The target was a DUF3343 domain-containing protein from Aminiphilus, and the binder was a nanobody. Both chains are numbered sequentially from their first residue.

Target sequence: MPLTSVPWVYALFVTASDGMRLAAELKRRGTACTLCPTPRHLAKSCGLALRFAPEDEAAVRAAASSVAVEARYVREASEERGLAP
Starting nanobody, the first reference: QVQLQESGGGLVQPGGSLRLSCIASGRTSSIRTIGWFRQVPGKERTFVSGILWSDGATYYVNSVKGRFTISRDRAKNTVYLQMNSLKPEDTAVYYCAAGLKGRRRDYWGQGTQVTVSS

Everything reported here, structures and effects on binding alike, was computed from predicted complexes and their interfaces; nothing was measured.

## Trial 1: p.Thr33Tyr, p.Gly99Phe and p.Asp106Gln

In this model, p.Thr33Tyr, p.Gly99Phe and p.Asp106Gln together appeared to leave the binder much worse at binding the target. In the reference, CDR1 Thr33 hydrogen-bonded to target Ser17 and touched Met20. In CDR3, Gly99 lay near Ser17, while the Asp106 side chain packed against Thr15 and Ala16 and hydrogen-bonded to the Ala16 backbone. The variant's placement was too uncertain for its new contacts to be read. Loss of the negative charge at 106 may have contributed, but the trial could not separate the three mutations. The starting design remained the reference.

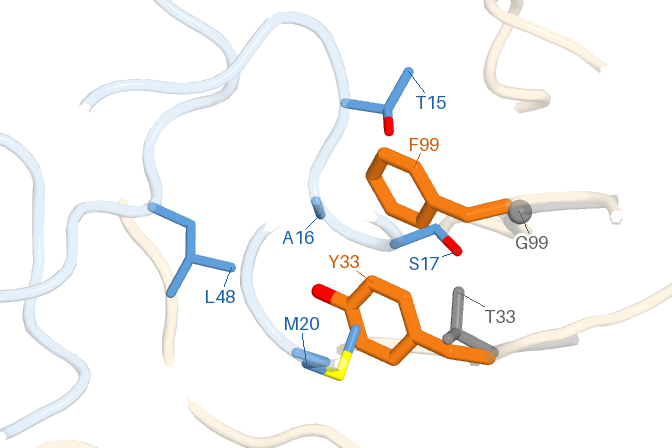
Close-up of p.Thr33Tyr and p.Gly99Phe laid onto the earlier design's pose, with the old side chains gray, the new ones orange, and target residues Thr15, Ala16, Ser17, Met20 and Leu48 blue. The close-ups each come from a single predicted structure, whose polar contacts are dashed; some don't hold up in repeat predictions, and the text doesn't count them.

## Trial 2: p.Arg32Ala and p.Leu52Lys

The affinity of the p.Arg32Ala and p.Leu52Lys variant for the target was estimated to be lower than that of the reference. CDR1 Arg32 had packed against target Arg21, a neighbor of like charge, and CDR2 Leu52 had made only marginal contact with Arg21 and Ala24. In the variant, the nanobody docked differently: Ala32 rested on Glu55, and Lys52 formed a salt bridge with Asp56. The new lysine's attraction to acidic residues probably helped favor this other placement, which was predicted to bind less well. Neither mutation was kept.

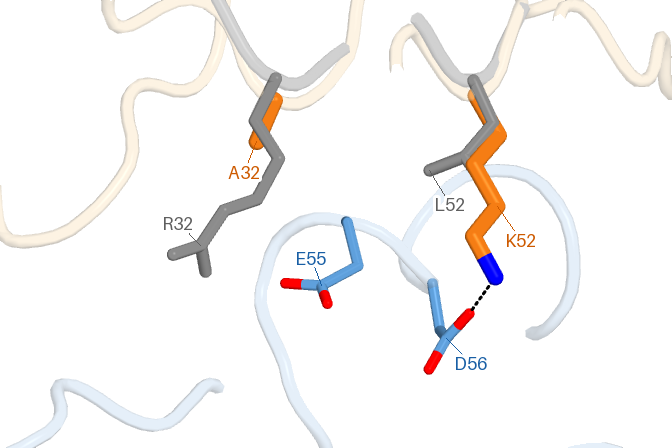
Close-up of p.Arg32Ala and p.Leu52Lys, with the old binder laid onto the new pose and target residues Glu55 and Asp56 drawn.

## Trial 3: p.Arg32Gly, p.Ile34Gln and p.Ile51Pro

Scoring p.Arg32Gly, p.Ile34Gln and p.Ile51Pro together suggested better binding to the target. Gly32 made no steady contact, so the arginine no longer sat beside target Arg21. Gln34 stayed at the margin of Met20, as Ile34 had, whereas CDR2 Pro51 packed against Met20 and Ala24, where Ile51 had only grazed Met20. The pose shifted slightly: Trp53 gained contact with Ala24 and Phe37 with Leu48, while Thr33 exchanged Ser17 for Arg21. Relief of like-charge repulsion and added nonpolar contact are both plausible reasons, but their shares are unknown. All three mutations were carried forward into the new reference.

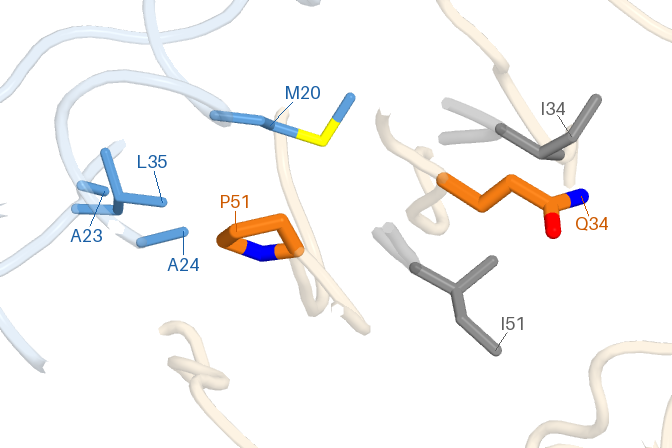
Close-up of p.Ile51Pro and p.Ile34Gln, with target residues Met20, Ala23, Ala24 and Leu35 drawn.

## Trial 4: p.Gln34Arg, p.Asp55Phe and p.Tyr59Phe

The variant with p.Gln34Arg, p.Asp55Phe and p.Tyr59Phe behaved as a compromised binder in the predictions. Arg34 still only skirted target Met20, and residue 55 made no steady contact before or after. In CDR2, Phe59 kept the tyrosine's packing against Ala23, Lys27, Cys33 and Leu35 but lost Thr34. Elsewhere, Thr33 lost its contact with Arg21, and Arg104 lost a salt bridge with Glu70. The missing salt bridge may be part of the cost, though these contacts do not show which mutation was responsible. The reference was unchanged.

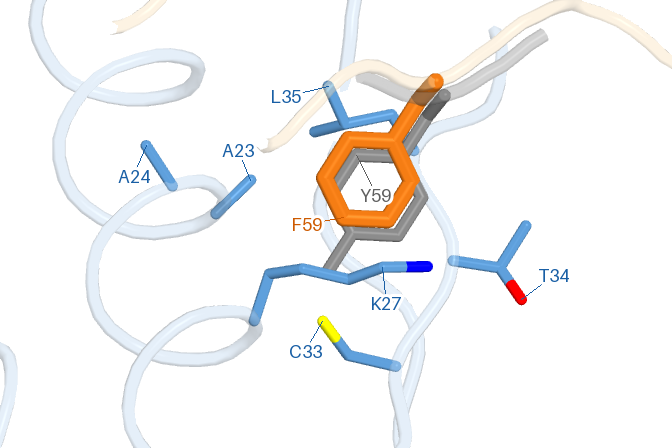
Close-up of p.Tyr59Phe, with target residues Ala23, Ala24, Lys27, Cys33, Thr34 and Leu35 drawn.

## Trial 5: p.Gly32Glu

In this model, p.Gly32Glu appeared to leave the binder better at binding the target. Gly32 had made no steady contact. Glu32 packed against target Arg21 and formed a salt bridge with it, and the backbone of Arg105 in CDR3 gained a hydrogen bond to Ser17. Opposite charges offer a simple explanation: a negative side chain suits the space beside Arg21. As the only mutation in the trial, p.Gly32Glu could be credited with the predicted gain, and it joined the reference.

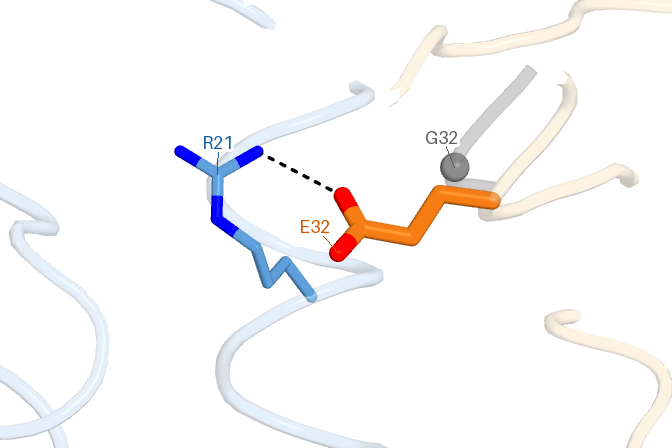
Close-up of p.Gly32Glu, with target residue Arg21 drawn.

## Trial 6: p.Gly50Trp, p.Ala97Pro and p.Asp106Glu

The affinity of the p.Gly50Trp, p.Ala97Pro and p.Asp106Glu variant for the target was estimated to be far lower than that of the reference. Gly50 had lain near target Leu35, and Ala97 had made no steady contact. Asp106 was much more engaged, packing against Thr15 and Ala16 and hydrogen-bonding to Ser17 and to the backbones of Ala16 and Ser17. No reliable arrangement emerged for the three replacements. Glutamate keeps the negative charge but is longer, so a poorer fit at 106 is possible; the bulky Trp50 and rigid Pro97 are equally open to suspicion. None was retained.

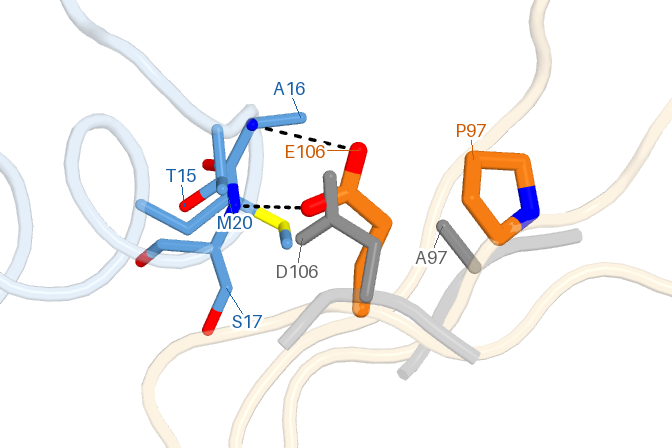
Close-up of p.Asp106Glu and p.Ala97Pro, with target residues Thr15, Ala16, Ser17 and Met20 drawn.

## Trial 7: p.Leu52Tyr

Scoring p.Leu52Tyr suggested far poorer binding to the target. Neither Leu52 nor Tyr52 made a steady contact of its own. The visible changes were in neighboring CDR2 residues: Pro51 lost its packing against target Met20, and Trp53 lost its contacts with Ala24 and Lys27. The larger tyrosine probably disturbed this stretch of the loop, making position 52 important through its neighbors. Leu52 stayed in the reference.

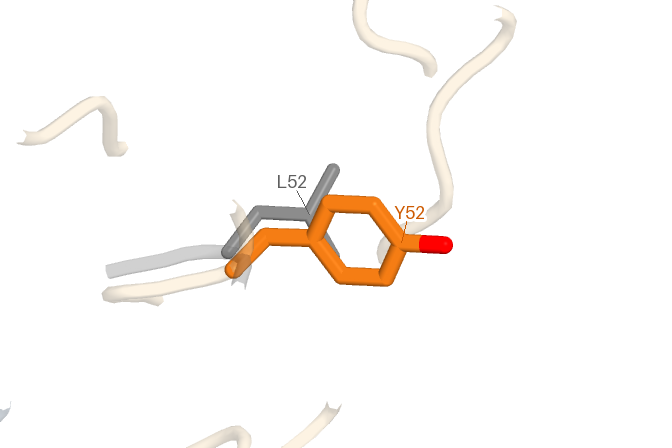
Close-up of p.Leu52Tyr, where no target residue is close enough to be drawn.

## Trial 8: p.Pro51Glu and p.Arg105Gly

The variant with p.Pro51Glu and p.Arg105Gly behaved as a severely compromised binder in the predictions. Pro51 had packed against target Met20; Glu51 only skimmed it. The backbone hydrogen bond from residue 105 to Ser17 disappeared, and Trp53 again lost Ala24 and Lys27. The pose shifted, giving Thr33 contact with Ser17 and Phe37 contact with Gly47, but these gains did not compensate. A charged glutamate is probably less suited than proline to nonpolar Met20, although the change at 105 prevents a clean assignment. Neither mutation went forward.

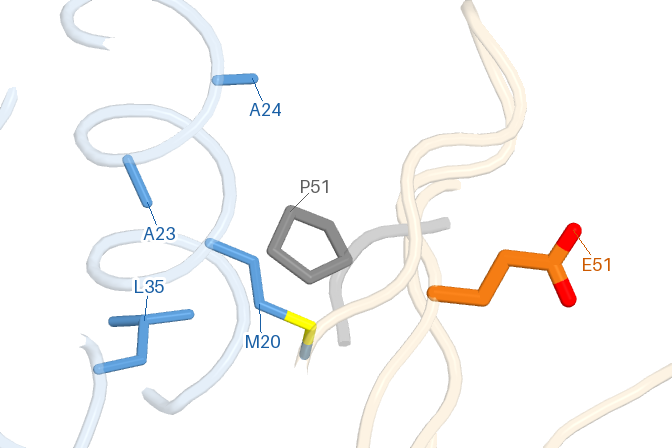
Close-up of p.Pro51Glu, with target residues Met20, Ala23, Ala24 and Leu35 drawn.

## Trial 9: p.Thr33Trp and p.Ala57Thr

In this model, p.Thr33Trp and p.Ala57Thr together appeared to leave the binder better at binding the target. Thr33 had packed only against target Met20. Trp33 covered Ala16, Ser17 and Met20 and hydrogen-bonded to Ser17. In CDR2, Thr57 hydrogen-bonded to Lys27, which Ala57 had approached only loosely. Phe37 and Phe47 also gained contact with Met20, and the Arg104 backbone gained a hydrogen bond to Thr15. Tryptophan's broad aromatic surface and polar ring nitrogen plausibly suit this mixed patch, but Thr57 may share the credit. Both mutations entered the reference.

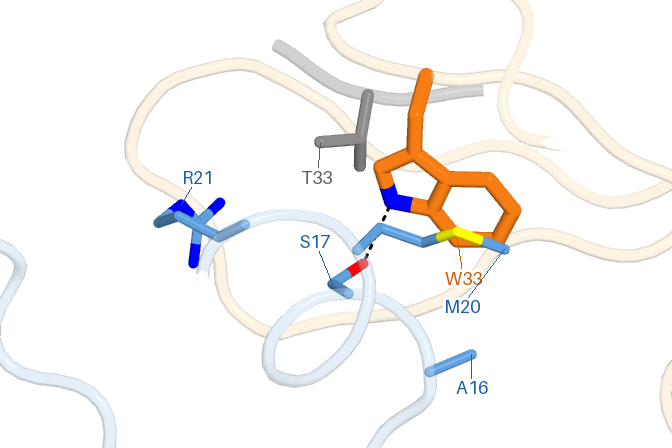
Close-up of p.Thr33Trp, with target residues Ala16, Ser17, Met20 and Arg21 drawn.

## Trial 10: p.Glu32Arg, p.Trp33Thr and p.Arg104Pro

The affinity of the p.Glu32Arg, p.Trp33Thr and p.Arg104Pro variant for the target was estimated to be far lower than that of the reference. Glu32's salt bridge with target Arg21 vanished, and Arg32 found no steady partner. Thr33 touched Met20 and Arg21 but no longer reached Ala16 or Ser17. Pro104 lost both the backbone hydrogen bond to Thr15 and the arginine's salt bridge with Asp18. Losing two charge pairings at once is a likely reason for the decline, with the separate contributions unresolved. The reference kept Glu32, Trp33 and Arg104.

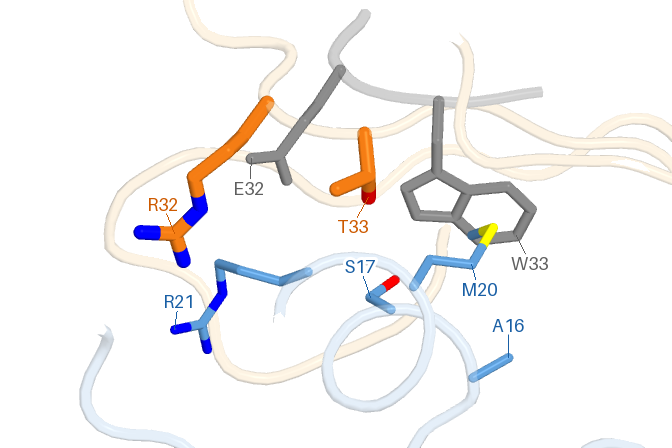
Close-up of p.Trp33Thr and p.Glu32Arg, with target residues Ala16, Ser17, Met20 and Arg21 drawn.

## Trial 11: p.Gly50Asn and p.Arg104Glu

Scoring p.Gly50Asn and p.Arg104Glu together suggested far poorer binding to the target. Asn50 packed against target Met20, which Gly50 had only approached, but neighboring Pro51 lost its own contact there. Glu104 preserved the backbone hydrogen bond to Thr15 while placing a negative charge near Asp18, where Arg104 had formed a salt bridge. That charge reversal probably hurt, though Asn50 may also have contributed. The reference was left as it was.

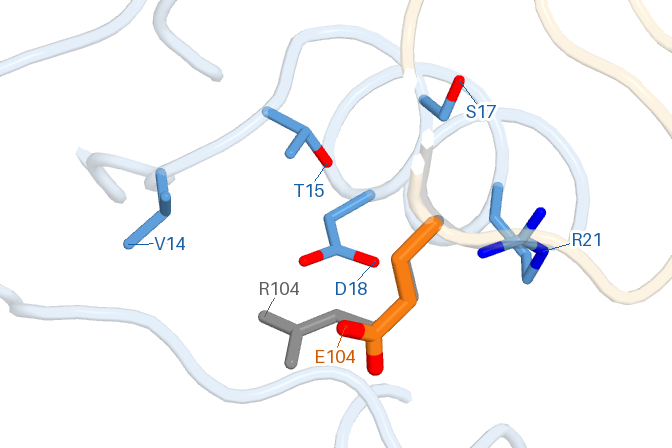
Close-up of p.Arg104Glu, with target residues Val14, Thr15, Ser17, Asp18 and Arg21 drawn.

## Trial 12: p.Tyr59His and p.Asp106Asn

The variant with p.Tyr59His and p.Asp106Asn behaved as a severely compromised binder in the predictions. Tyr59 had packed against target Thr34 and Leu35, while Asp106 had held Ser17 and the Ala16 and Ser17 backbones through hydrogen bonds. The modelled position was not trustworthy enough to show what replaced those contacts. A smaller ring at 59 and a neutral side chain at 106 could each weaken the interface, but the pair cannot be untangled here. Both original residues were retained.

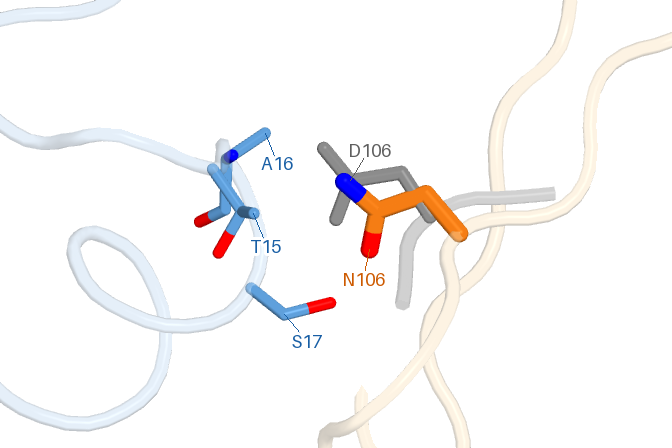
Close-up of p.Asp106Asn laid onto the earlier design's pose, with target residues Thr15, Ala16 and Ser17 drawn.

## Trial 13: p.Gly50Val, p.Gly102Asp and p.Asp106His

In this model, p.Gly50Val, p.Gly102Asp and p.Asp106His together appeared to leave the binder much worse at binding the target. Gly50 had sat near target Met20 and Leu35, and Gly102 near Arg21, both without firm contact. Asp106 had supplied the packing and hydrogen bonds around Ala16 and Ser17. The model gave no dependable view of the new interface. Replacing the compact, negative aspartate with a larger histidine may have been harmful, but two glycines changed as well. All three mutations were dropped.

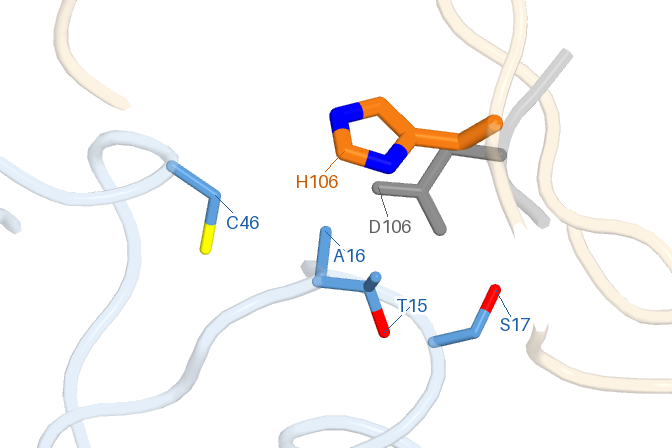
Close-up of p.Asp106His, with target residues Thr15, Ala16, Ser17 and Cys46 drawn.

## Trial 14: p.Asp106Gly

The affinity of the p.Asp106Gly variant for the target was estimated to be far lower than that of the reference. Glycine has no side chain to replace Asp106's packing against target Thr15 and Ala16 or its hydrogen bonds to Ser17 and the Ala16 and Ser17 backbones. Loss of those interactions is the likely reason, although the variant's own placement was uncertain. With nothing else altered, the predicted penalty belonged to this mutation. Asp106 remained in the reference.

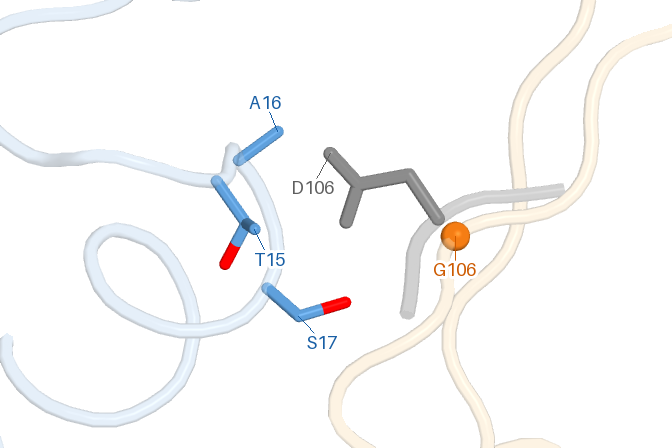
Close-up of p.Asp106Gly laid onto the earlier design's pose, with target residues Thr15, Ala16 and Ser17 drawn.

## Trial 15: p.Gly99Ala

Scoring p.Gly99Ala suggested far poorer binding to the target. The contacts alone do not explain this: Ala99 packed against target Ser17, which Gly99 had merely neared, and the Arg104 side chain gained a hydrogen bond to the Ala68 backbone. Even one added methyl group may be poorly tolerated at this point in CDR3, perhaps because glycine is smaller and more flexible. Gly99 was kept.

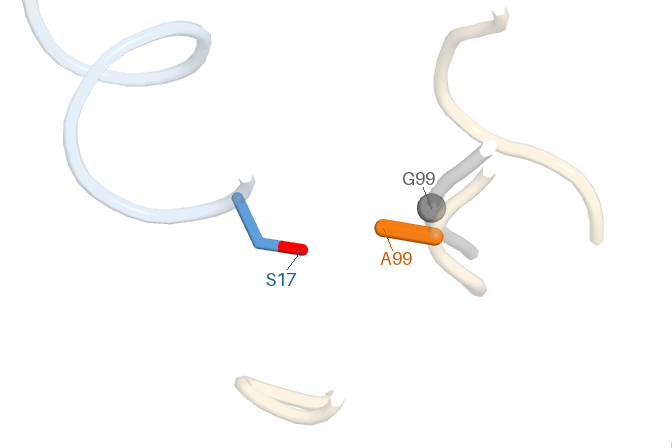
Close-up of p.Gly99Ala, with target residue Ser17 drawn.

## Trial 16: p.Thr57Glu, p.Arg104Asn and p.Asp106Asn

The variant with p.Thr57Glu, p.Arg104Asn and p.Asp106Asn behaved as a severely compromised binder in the predictions. The reference had a hydrogen bond from Thr57 to target Lys27, a salt bridge from Arg104 to Asp18, and Asp106's hydrogen bonds around Ala16 and Ser17. The replacements could not be positioned with confidence. Removing the charges at 104 and 106 probably weakened the CDR3 contacts, but the effect of Glu57 remained hidden among the three. The reference did not change.

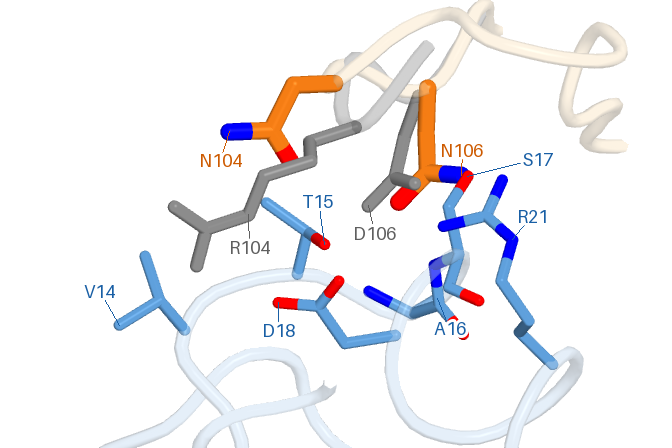
Close-up of p.Arg104Asn and p.Asp106Asn laid onto the earlier design's pose, with target residues Val14, Thr15, Ala16, Ser17, Asp18 and Arg21 drawn.

## Trial 17: p.Arg104Lys and p.Asp106Arg

In this model, p.Arg104Lys and p.Asp106Arg together appeared to leave the binder much worse at binding the target. Lysine preserves the positive charge that Arg104 had directed toward target Asp18. At 106, however, a long positive side chain replaced the short negative one that had engaged Ala16 and Ser17. The reversed charge and greater size at 106 are the likelier problem, but the uncertain pose does not clear Lys104. Neither mutation was adopted.

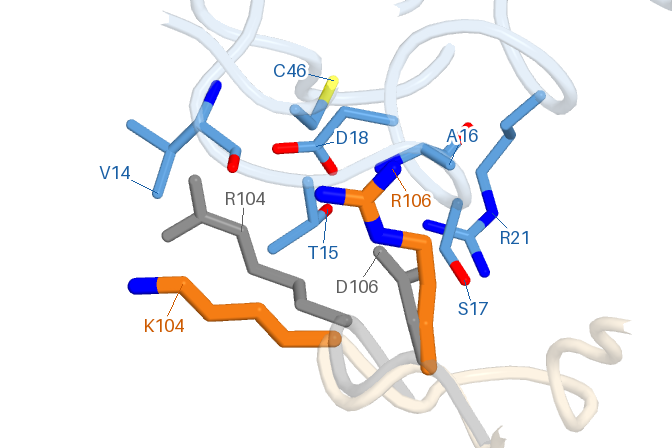
Close-up of p.Asp106Arg and p.Arg104Lys laid onto the earlier design's pose, with target residues Val14, Thr15, Ala16, Ser17, Asp18, Arg21 and Cys46 drawn.

## Trial 18: p.Trp33Phe, p.Asp55Ser and p.Arg105Pro

The affinity of the p.Trp33Phe, p.Asp55Ser and p.Arg105Pro variant for the target was estimated to be far lower than that of the reference. Phe33 still packed against target Ala16 and Met20 but lost Ser17, including the tryptophan's hydrogen bond. Residue 55 made only marginal contact in either form, and Pro105 lost the backbone hydrogen bond to Ser17. The pose shifted, and Phe47 gave up Cys36 and Pro37. Phenylalanine's lack of a polar ring group may explain part of the loss, with Pro105 another possible contributor. The reference stayed in place.

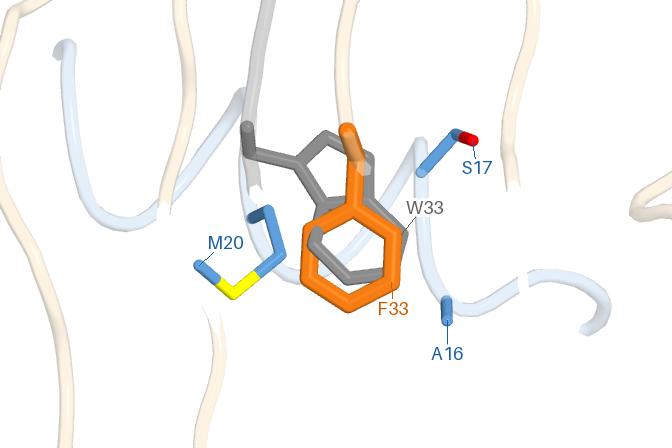
Close-up of p.Trp33Phe, with target residues Ala16, Ser17 and Met20 drawn.

## Trial 19: p.Asp106Asn

Scoring p.Asp106Asn suggested far poorer binding to the target. Asparagine is close to aspartate in size and still polar, but it is uncharged. Asp106 had packed against target Thr15 and Ala16 and hydrogen-bonded to Ser17 and the Ala16 and Ser17 backbones; the variant's replacement contacts could not be resolved. The negative charge therefore seems important in addition to the side chain's shape. Asp106 was retained.

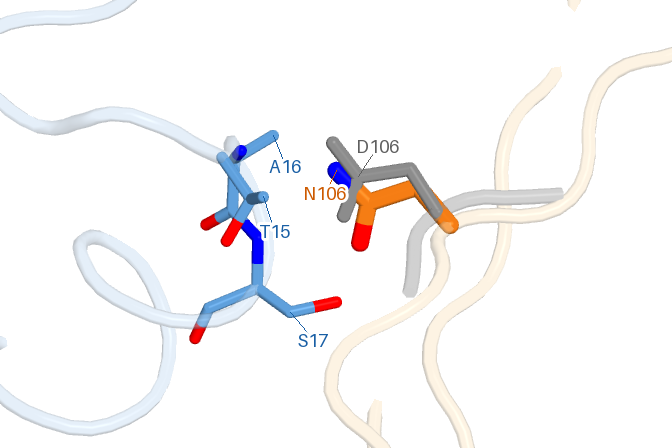
Close-up of p.Asp106Asn laid onto the earlier design's pose, with target residues Thr15, Ala16 and Ser17 drawn.

## The final design and what this target wants

The best design was the reference established in trial 9. It differed from the start by p.Arg32Glu, p.Thr33Trp, p.Ile34Gln, p.Ile51Pro and p.Ala57Thr, and its predicted binding was far better.

Final nanobody: QVQLQESGGGLVQPGGSLRLSCIASGRTSSIEWQGWFRQVPGKERTFVSGPLWSDGTTYYVNSVKGRFTISRDRAKNTVYLQMNSLKPEDTAVYYCAAGLKGRRRDYWGQGTQVTVSS

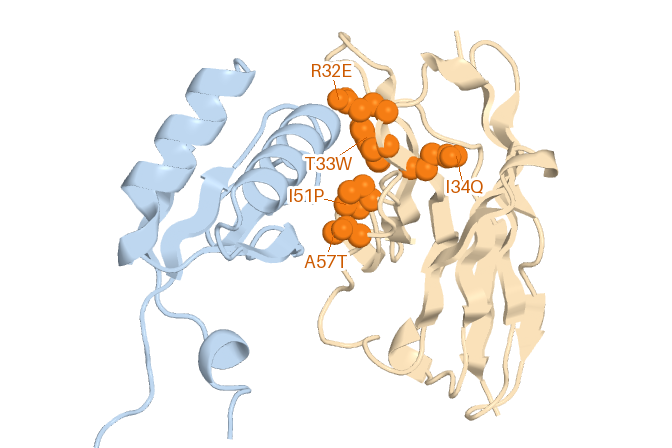
The whole final complex, with the target pale blue, the binder pale orange, and the side chains that differ from the start shown as orange spheres.

The predictions favor a binder that combines nonpolar packing with well-placed charges. At 32, they favor glutamate opposite target Arg21; arginine places like charge there. At 33, tryptophan looks best suited to Ala16, Ser17 and Met20, though every change at this position came with others.

CDR3 appears least forgiving. Asp106 should be kept: glycine and asparagine each failed alone, and no other replacement succeeded in combination. Gly99 also merits protection, since alanine alone was costly. Arg104 is best left to pair with Asp18, and Arg105 to keep its backbone bond to Ser17, but the evidence for both comes from combined mutations.

In CDR2, Pro51 suits Met20 and Thr57 can reach Lys27, again with shared credit. Leu52 should not become tyrosine, and substitutions of Gly50 or Tyr59 carry risk, though none was tested alone. Framework Phe37 and Phe47 add aromatic packing around Met20 and Leu48 and were never mutated, so keeping them is the cautious choice.